Scientist: What surface does the binder cover on this target, a bacterial putative pre-16S rRNA nuclease?

Colleague: It covers a mostly nonpolar patch formed by a loop and two helices, with charged residues at its edges. All structures and binding outcomes here are computed, and none has been checked by experiment.

Scientist: The target sequence is MKIVGIDLGRRTVGIAISDALEMIASPVNTYRIRENDLQGALECVKIVIEEYGVGKIVLGLPKNMNGTIGPQAEYCLEFKKMLEEETKLEVIMVDERMTSIMANNAMLEADLSRNKRKQNVDKIAASIILQSYLDKK

The starting design, an 80-residue minibinder, is MENKEELKELKKLLYKKYKQVQEVVQDIEDGIDKIDDDGDKDEEEREEIREIILLNLMILLIYFRQMAKIIRKIKEMEKQ

Here is the predicted structure of the unmutated complex.
Amino acid sequence: MKIVGIDLGRRTVGIAISDALEMIASPVNTYRIRENDLQGALECVKIVIEEYGVGKIVLGLPKNMNGTIGPQAEYCLEFKKMLEEETKLEVIMVDERMTSIMANNAMLEADLSRNKRKQNVDKIAASIILQSYLDKK
Amino acid sequence: MENKEELKELKKLLYKKYKQVQEVVQDIEDGIDKIDDDGDKDEEEREEIREIILLNLMILLIYFRQMAKIIRKIKEMEKQ
């Protein structure tokens, strides 16, 4: 059984997959979707679930820094419900506050442009989210 | 799964991760060569290359931590 990690954005779906021993998260792809197209995001995830033999889903929860639920976190919670209904798999939410801080701090030190910071964070963000879950197991 | 089969899979996973490290190191070397290479790039282009090198160094740190986790598991199982 493998575990999929998901970093859901408004226009992207970042995907990472675990190894069969559930030790290491590896990036798979970042798919582009139309803005707010949760159905498109769902279809991307369903393809990965079938291809890799996924038994559990880990989804990032981007809370506000003060720990409250904002619009992006509500968007992800809506996607959680869609995933549970459509796939019948357990969906575990992982707090993204620390993972995003680490990636952004490295990019702020590098003085990366805003667009390049976004693209580079999205490349690895799903694997950081999934790895956080795997390390706590 | 038998202990020997799990060890075999861990060693494959370690080798695969090491190959990924080699790819990132190559990307860093390529970036360093681009900085060194010419005077017709403007400062914005050079700064972008430096930023990508730093990102790849961050990725290496992540990969090294993952390799260490695999190695510790292998050591633990070989003691059994």

How do they meet?

Colleague: The binder's first helix lies against the target loop around Leu21 and Ile24. Its second runs from target Leu112, past Ile124 and Ile128, to Gln131 and Met23.

Scientist: The first variant changes binder Glu51 to Gln, Leu55 to Phe and Ile70 to Glu. Glu51 touches target Asp111 and hydrogen-bonds to Leu112's backbone, Leu55 meets Asn120, and Ile70 meets Ile24. What happens?

Colleague: The predicted effect is negative, with no reliable placement of the binder. A charge beside nonpolar Ile24 may be costly, but any of the substitutions could contribute.

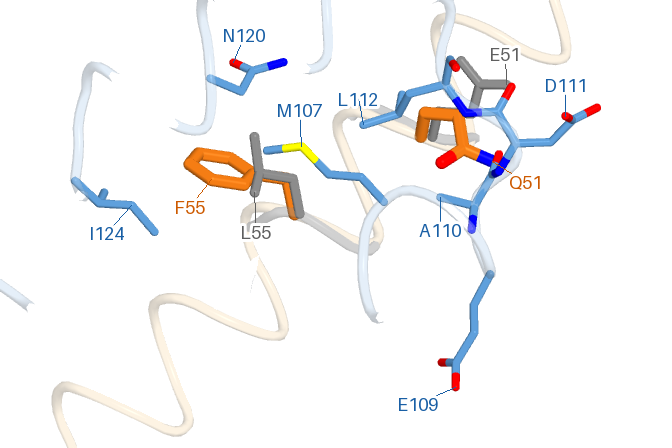
Glu51 to Gln and Leu55 to Phe, overlaid on the earlier pose near target Leu112 and Asn120, with old side chains gray, new ones orange and target residues blue. Dashes in these pictures mark polar contacts in a single prediction; the discussion ignores those that don't recur across predictions.

Scientist: What about Glu48 to Asp, Leu55 to Gln and Met58 to Phe? The old residues respectively graze target Lys116, meet Asn120 and rest on Ala106.

Colleague: The modelled interface improves, making this the incumbent, our best design so far. The binder shifts: Asp48 forms a salt bridge with target Lys116, Gln55 lies against Met107, and Phe58 brushes Ile128. The charge pair plausibly helps, though its share is unclear.

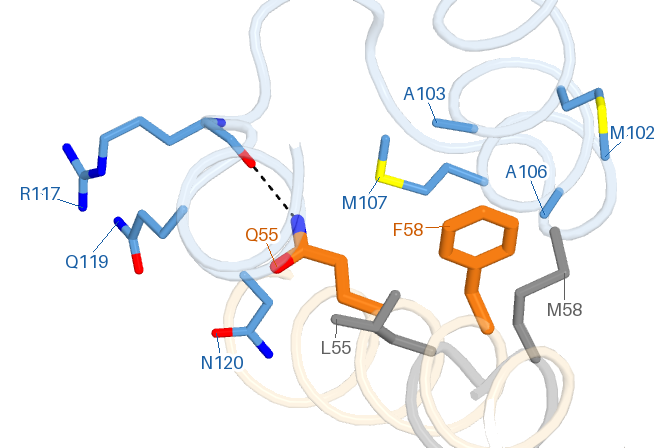
Met58 to Phe and Leu55 to Gln, near target Ala106, Met107 and Asn120.

Scientist: From there, take Leu13 to Thr and Gln55 to Arg. Leu13 lies against target Asp19 and Ile24, and Gln55 against Met107.

Colleague: That is expected to hurt. The pose moves, Thr13 only skims Asp19, and Arg55 meets Asn120. Contacts appear elsewhere, including a hydrogen bond from binder Lys17 to target Ser26, but perhaps they cannot replace leucine's cover over Ile24.

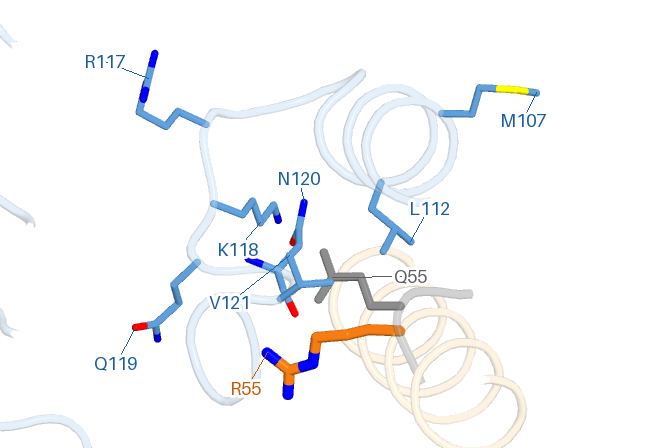
Gln55 to Arg, near target Met107, Lys118 and Asn120.

Scientist: And Leu13 to Asp with Glu44 to Leu? Leu13 has those same partners, while Glu44 has no lasting ones.

Colleague: The predicted effect is strongly negative, and the binder's position becomes uncertain. Aspartate would put a negative charge near target Asp19 and remove nonpolar contact with Ile24, making it the likelier cause.

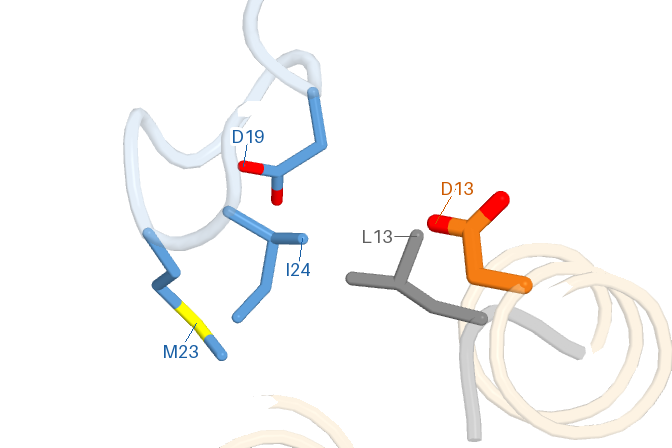
Leu13 to Asp, near target Asp19, Met23 and Ile24.

Scientist: Suppose we change Glu47 to Ser and Arg65 to Trp. Glu47 grazes target Lys116, and Arg65 makes no consistent contact.

Colleague: This is expected to be a weaker binder, without a dependable pose. Such sparse original contacts do not explain the loss.

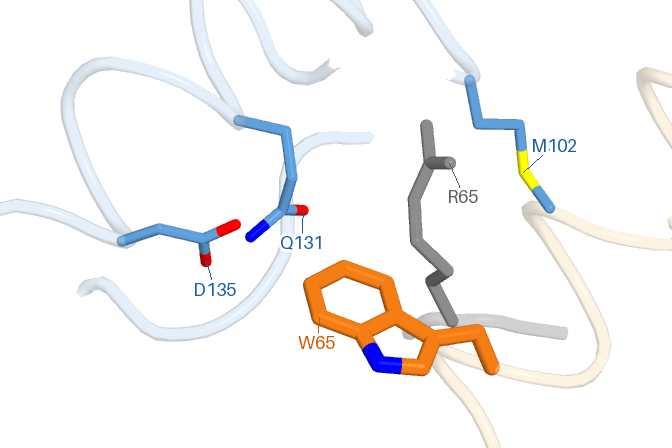
Arg65 to Trp, near target Met102, Gln131 and Asp135.

Scientist: How do Leu13 to Ala, Gln55 to Val and Ile70 to Gln fare? Leu13 and Ile70 both touch target Ile24, Leu13 also meets Asp19, and Gln55 meets Met107.

Colleague: The modelled interface deteriorates sharply, and no convincing arrangement emerges. Ile24 loses two large nonpolar neighbours at once, which may explain it, although Val55 could also matter.

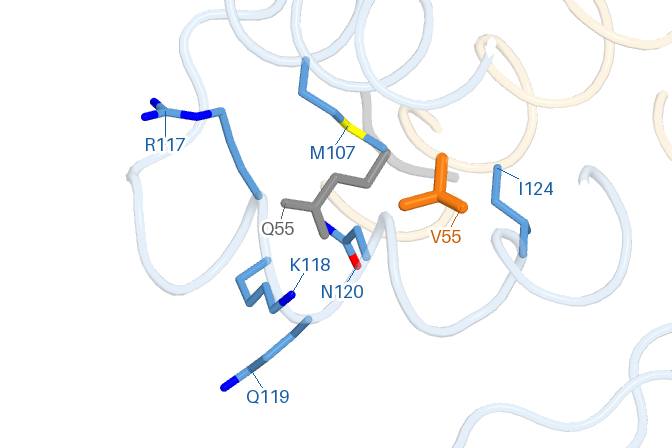
Gln55 to Val, near target Met107, Asn120 and Ile124.

Scientist: Consider Glu51 to Asp and Gln66 to Phe. Glu51 rests on target Leu112. Gln66 touches Ile24 and hydrogen-bonds to Gln131 and the backbone of Ala25.

Colleague: The pair is predicted to be highly deleterious, leaving the docking unresolved. Phenylalanine cannot make the amide's hydrogen bonds, which link the target's loop region and helix. The shorter Asp51 may also fall short of Leu112.

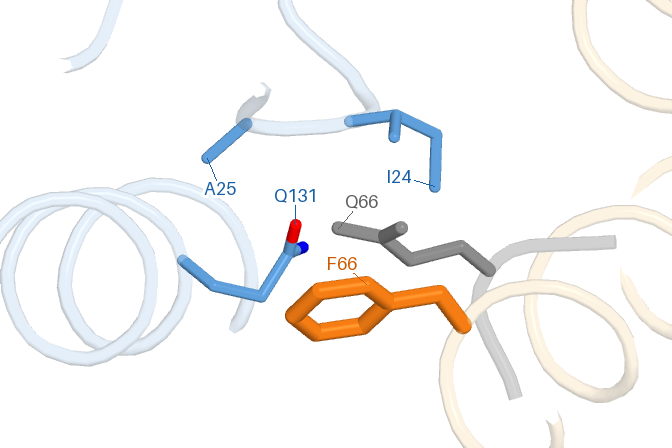
Gln66 to Phe, near target Ile24, Ala25 and Gln131.

Scientist: What of Gln55 to Lys, Asn56 to Arg and Ile62 to Pro? Gln55 contacts target Met107, Asn56 has no regular partner, and Ile62 contacts Ile128.

Colleague: Expect a much weaker binder, with no trustworthy pose. Proline lacks the backbone hydrogen a helix needs and probably distorts this one. The added positive charges may also sit poorly near the target's lysine- and arginine-rich loop.

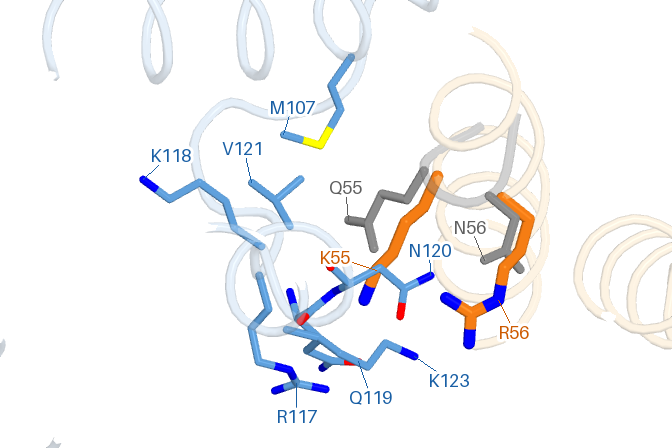
Gln55 to Lys and Asn56 to Arg, overlaid on the earlier pose near target Arg117, Lys118 and Asn120.

Scientist: Then Ile52 to Met and Ile62 to Phe? Ile52 has no persistent contact, and Ile62 sits against target Ile128.

Colleague: These are expected to help, and the variant becomes the incumbent. Phe62 spans target Ile124, Ser127, Ile128 and Gln131, while Met52 reaches Asn120. Binder Leu10 also gains Met23, and Phe58 settles against Ile128. The broad ring probably covers this helix face more fully, though Met52 may share the credit.

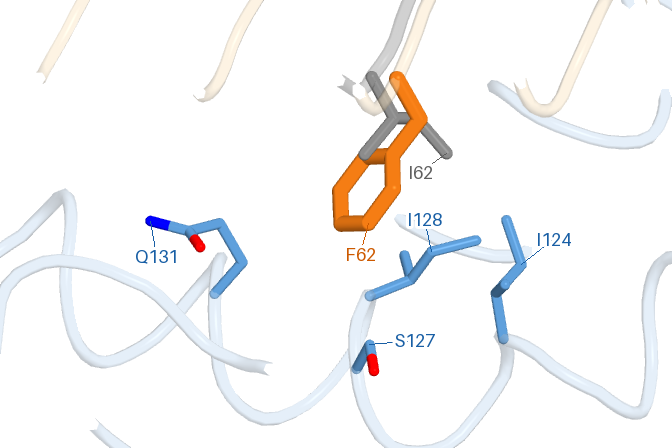
Ile62 to Phe, near target Ile124, Ser127, Ile128 and Gln131.

Scientist: Now Tyr15 to Lys, Leu54 to Gly and Met67 to Ile. Only Leu54 reaches the target, lightly, at Leu112.

Colleague: The predicted effect is positive, so all three carry forward. None of the new residues holds a target contact, although binder Lys17 gains a hydrogen bond to the backbone of target Ala25. The contacts leave the cause unclear.

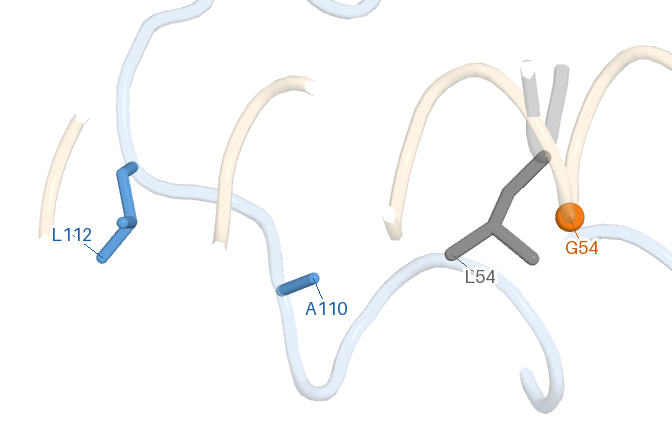
Leu54 to Gly, near target Ala110 and Leu112.

Scientist: What follows from Asn56 to His and Lys69 to Leu? Asn56 now hydrogen-bonds to target Asn120. Lys69 touches Met23 and Ile24, hydrogen-bonds to Met23's backbone and forms a salt bridge with Asp135.

Colleague: The modelled interface deteriorates. His56 touches Asn120 without the hydrogen bond, Leu69 keeps only Ile24, and Met52 loses Asn120. Binder Gln55 picks up a bond to Asn120 and Arg65 pairs with Asp135, but these apparently fail to make up for the lost polar anchors.

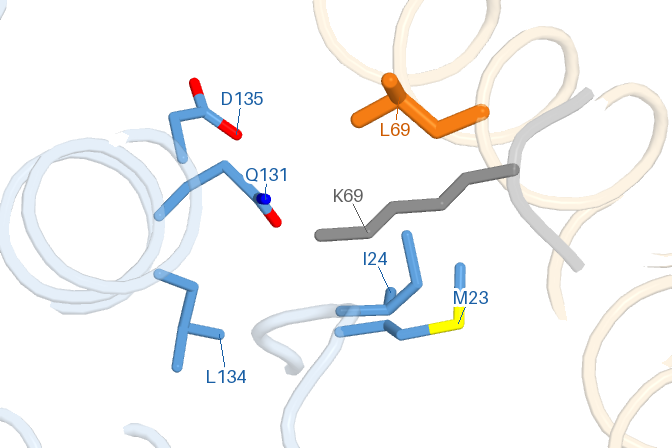
Lys69 to Leu, near target Met23, Ile24 and Asp135.

Scientist: How about Glu6 to Val and Leu57 to Ile? Glu6 lies against target Leu21, and Leu57 has no stable partner.

Colleague: They are predicted to be beneficial and join the incumbent. Val6 keeps Leu21, and Ile57 reaches target Ala110. Both are nonpolar matches, which may outweigh losing binder Lys17's bond to Ala25 and Lys69's contact with Ile24.

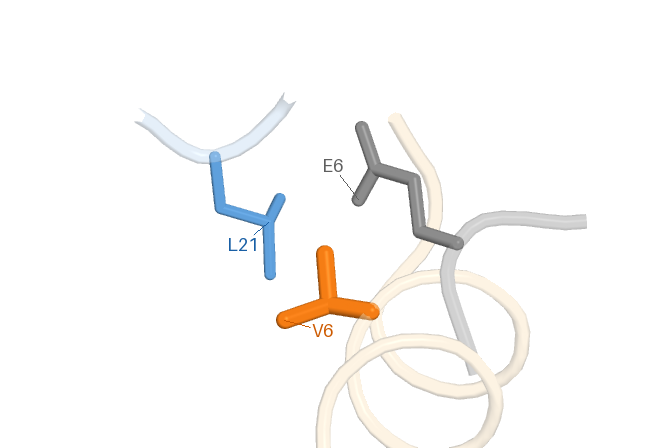
Glu6 to Val, beside target Leu21.

Scientist: And Lys16 to Glu, Asp37 to Tyr and Glu45 to Asp, none of which starts with a sustained target contact?

Colleague: The set is predicted to be neutral, so the incumbent stays. The replacements also remain uninvolved, which probably explains the tolerance.

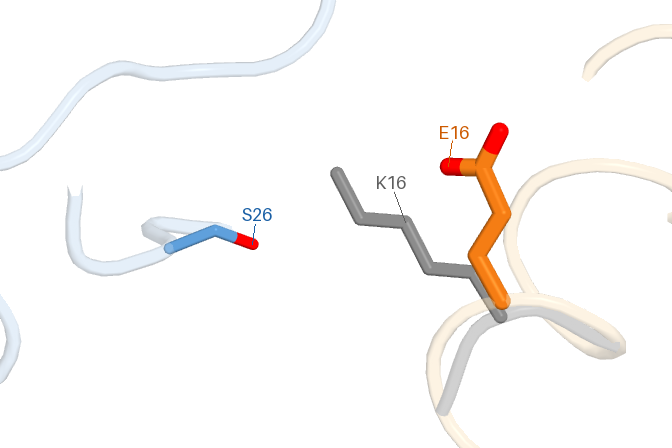
Lys16 to Glu, with target Ser26.

Scientist: Take Phe58 to Glu, Ile59 to Met and Tyr63 to Met. Phe58 now nestles among target Ala103, Ala106, Met107, Leu112, Val121 and Ile128. Ile59 meets Asn120 and Ile124, and Tyr63 skims Ile124.

Colleague: That is expected to hurt badly. Glu58 only grazes target Asn105, Leu108 and Val121, Met59 keeps just Ile124, and Met63 loses contact. Binder Asp48's salt bridge goes too, as do Gln55's links to Lys118 and Gln119. Most likely a carboxylate cannot replace the ring in that hydrophobic pocket.

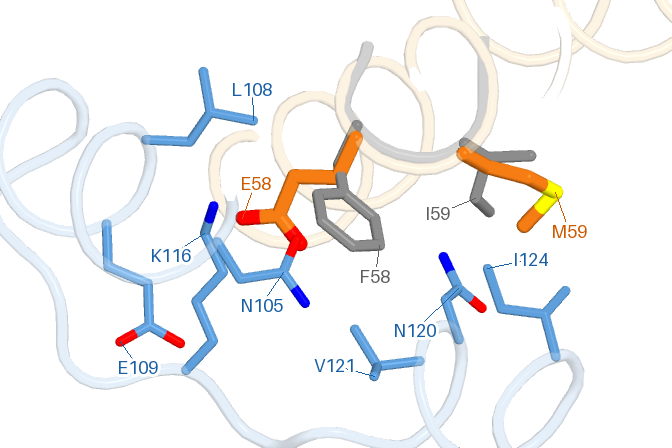
Phe58 to Glu and Ile59 to Met, near target Asn105, Leu108, Val121 and Ile124.

Scientist: What about Leu10 to Ala, Glu51 to Arg and Gln66 to Thr? Leu10 covers target Leu21 and Met23. Glu51 touches Leu112 and Lys116 and hydrogen-bonds to Ser113's backbone. Gln66 still links Ala25 and Gln131.

Colleague: The predicted effect is heavily negative, and the binder cannot be placed with confidence. Each substitution is suspect: alanine offers less nonpolar surface, arginine may repel Lys116, and threonine is probably too short to bridge both partners.

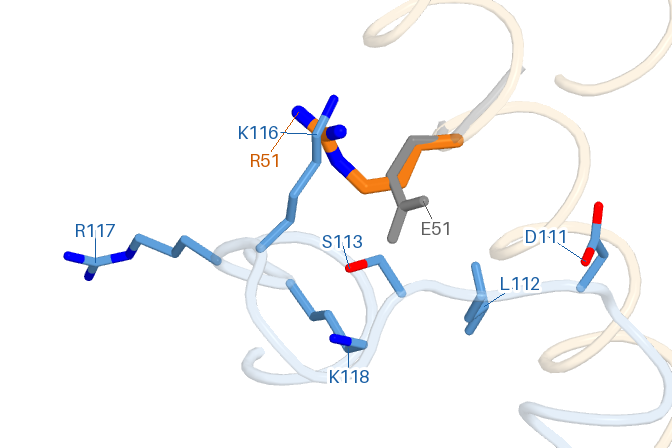
Glu51 to Arg, overlaid on the earlier pose near target Leu112, Ser113 and Lys116.

Scientist: And Glu9 to Trp, Asp48 to Ser and Lys73 to Tyr? The old residues respectively touch target Leu21, pair with Lys116 and touch Met23.

Colleague: This is expected to be a far weaker binder. Trp9 meets Asp19 and Leu21, and Tyr73 keeps Met23, but Ser48 has no salt bridge. Binder Val6 and Leu10 lose Leu21, and Glu51 loses Lys116. The bulky tryptophan may displace its neighbours while the serine releases the charged edge.

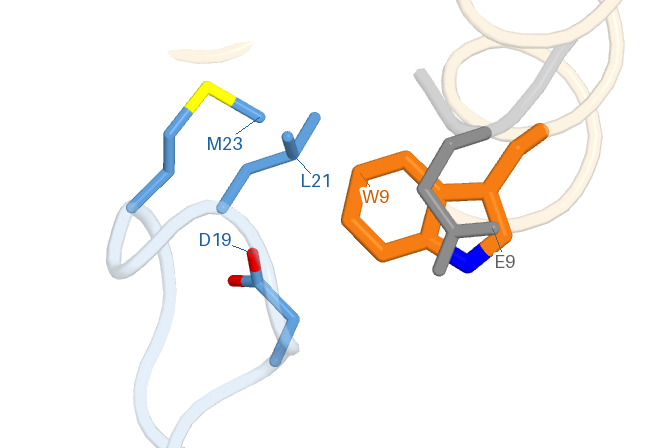
Glu9 to Trp, near target Asp19, Leu21 and Met23.

Scientist: Which design comes out best overall?

Colleague: The incumbent, which carries Val6, Lys15, Asp48, Met52, Gly54, Gln55, Ile57, Phe58, Phe62 and Ile67. It has a confidently modelled interface and is expected to be a much stronger binder than the start.

Its sequence is MENKEVLKELKKLLKKKYKQVQEVVQDIEDGIDKIDDDGDKDEEEREDIREMIGQNIFILLFYFRQIAKIIRKIKEMEKQ

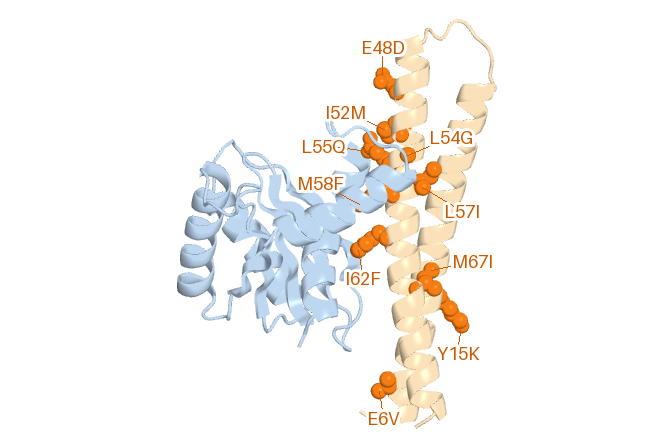
The final complex, with the target pale blue, the binder pale orange and side chains that differ from the start as orange spheres.

Scientist: So what does this target want from a binder?

Colleague: Substitutions came in groups, so individual roles are inferred. The predictions favor an aromatic centre, with binder Phe58 in the pocket around target Met107 and Val121 and Phe62 across Ile124 and Ile128, flanked by Ile57 and Ile59. They also favor aliphatic side chains at binder positions 6, 10, 13 and 70, against the target loop from Asp19 to Ile24.

Around these, they favor polar groups with the reach to meet specific partners. Acidic binder residues 48 and 51 face target Lys116, Gln55 bonds to the backbone of Gln119 and Asn120, and Asn56 bonds to Asn120. Gln66 bridges Ala25 and Gln131, and Lys69 links Met23 and Asp135.

They disfavor charges at binder positions 13, 58 and 70, smaller residues at 10 and 13, positive charges facing the target's basic loop, proline within the second helix, and swapping the polar anchors for side chains that cannot keep their bonds.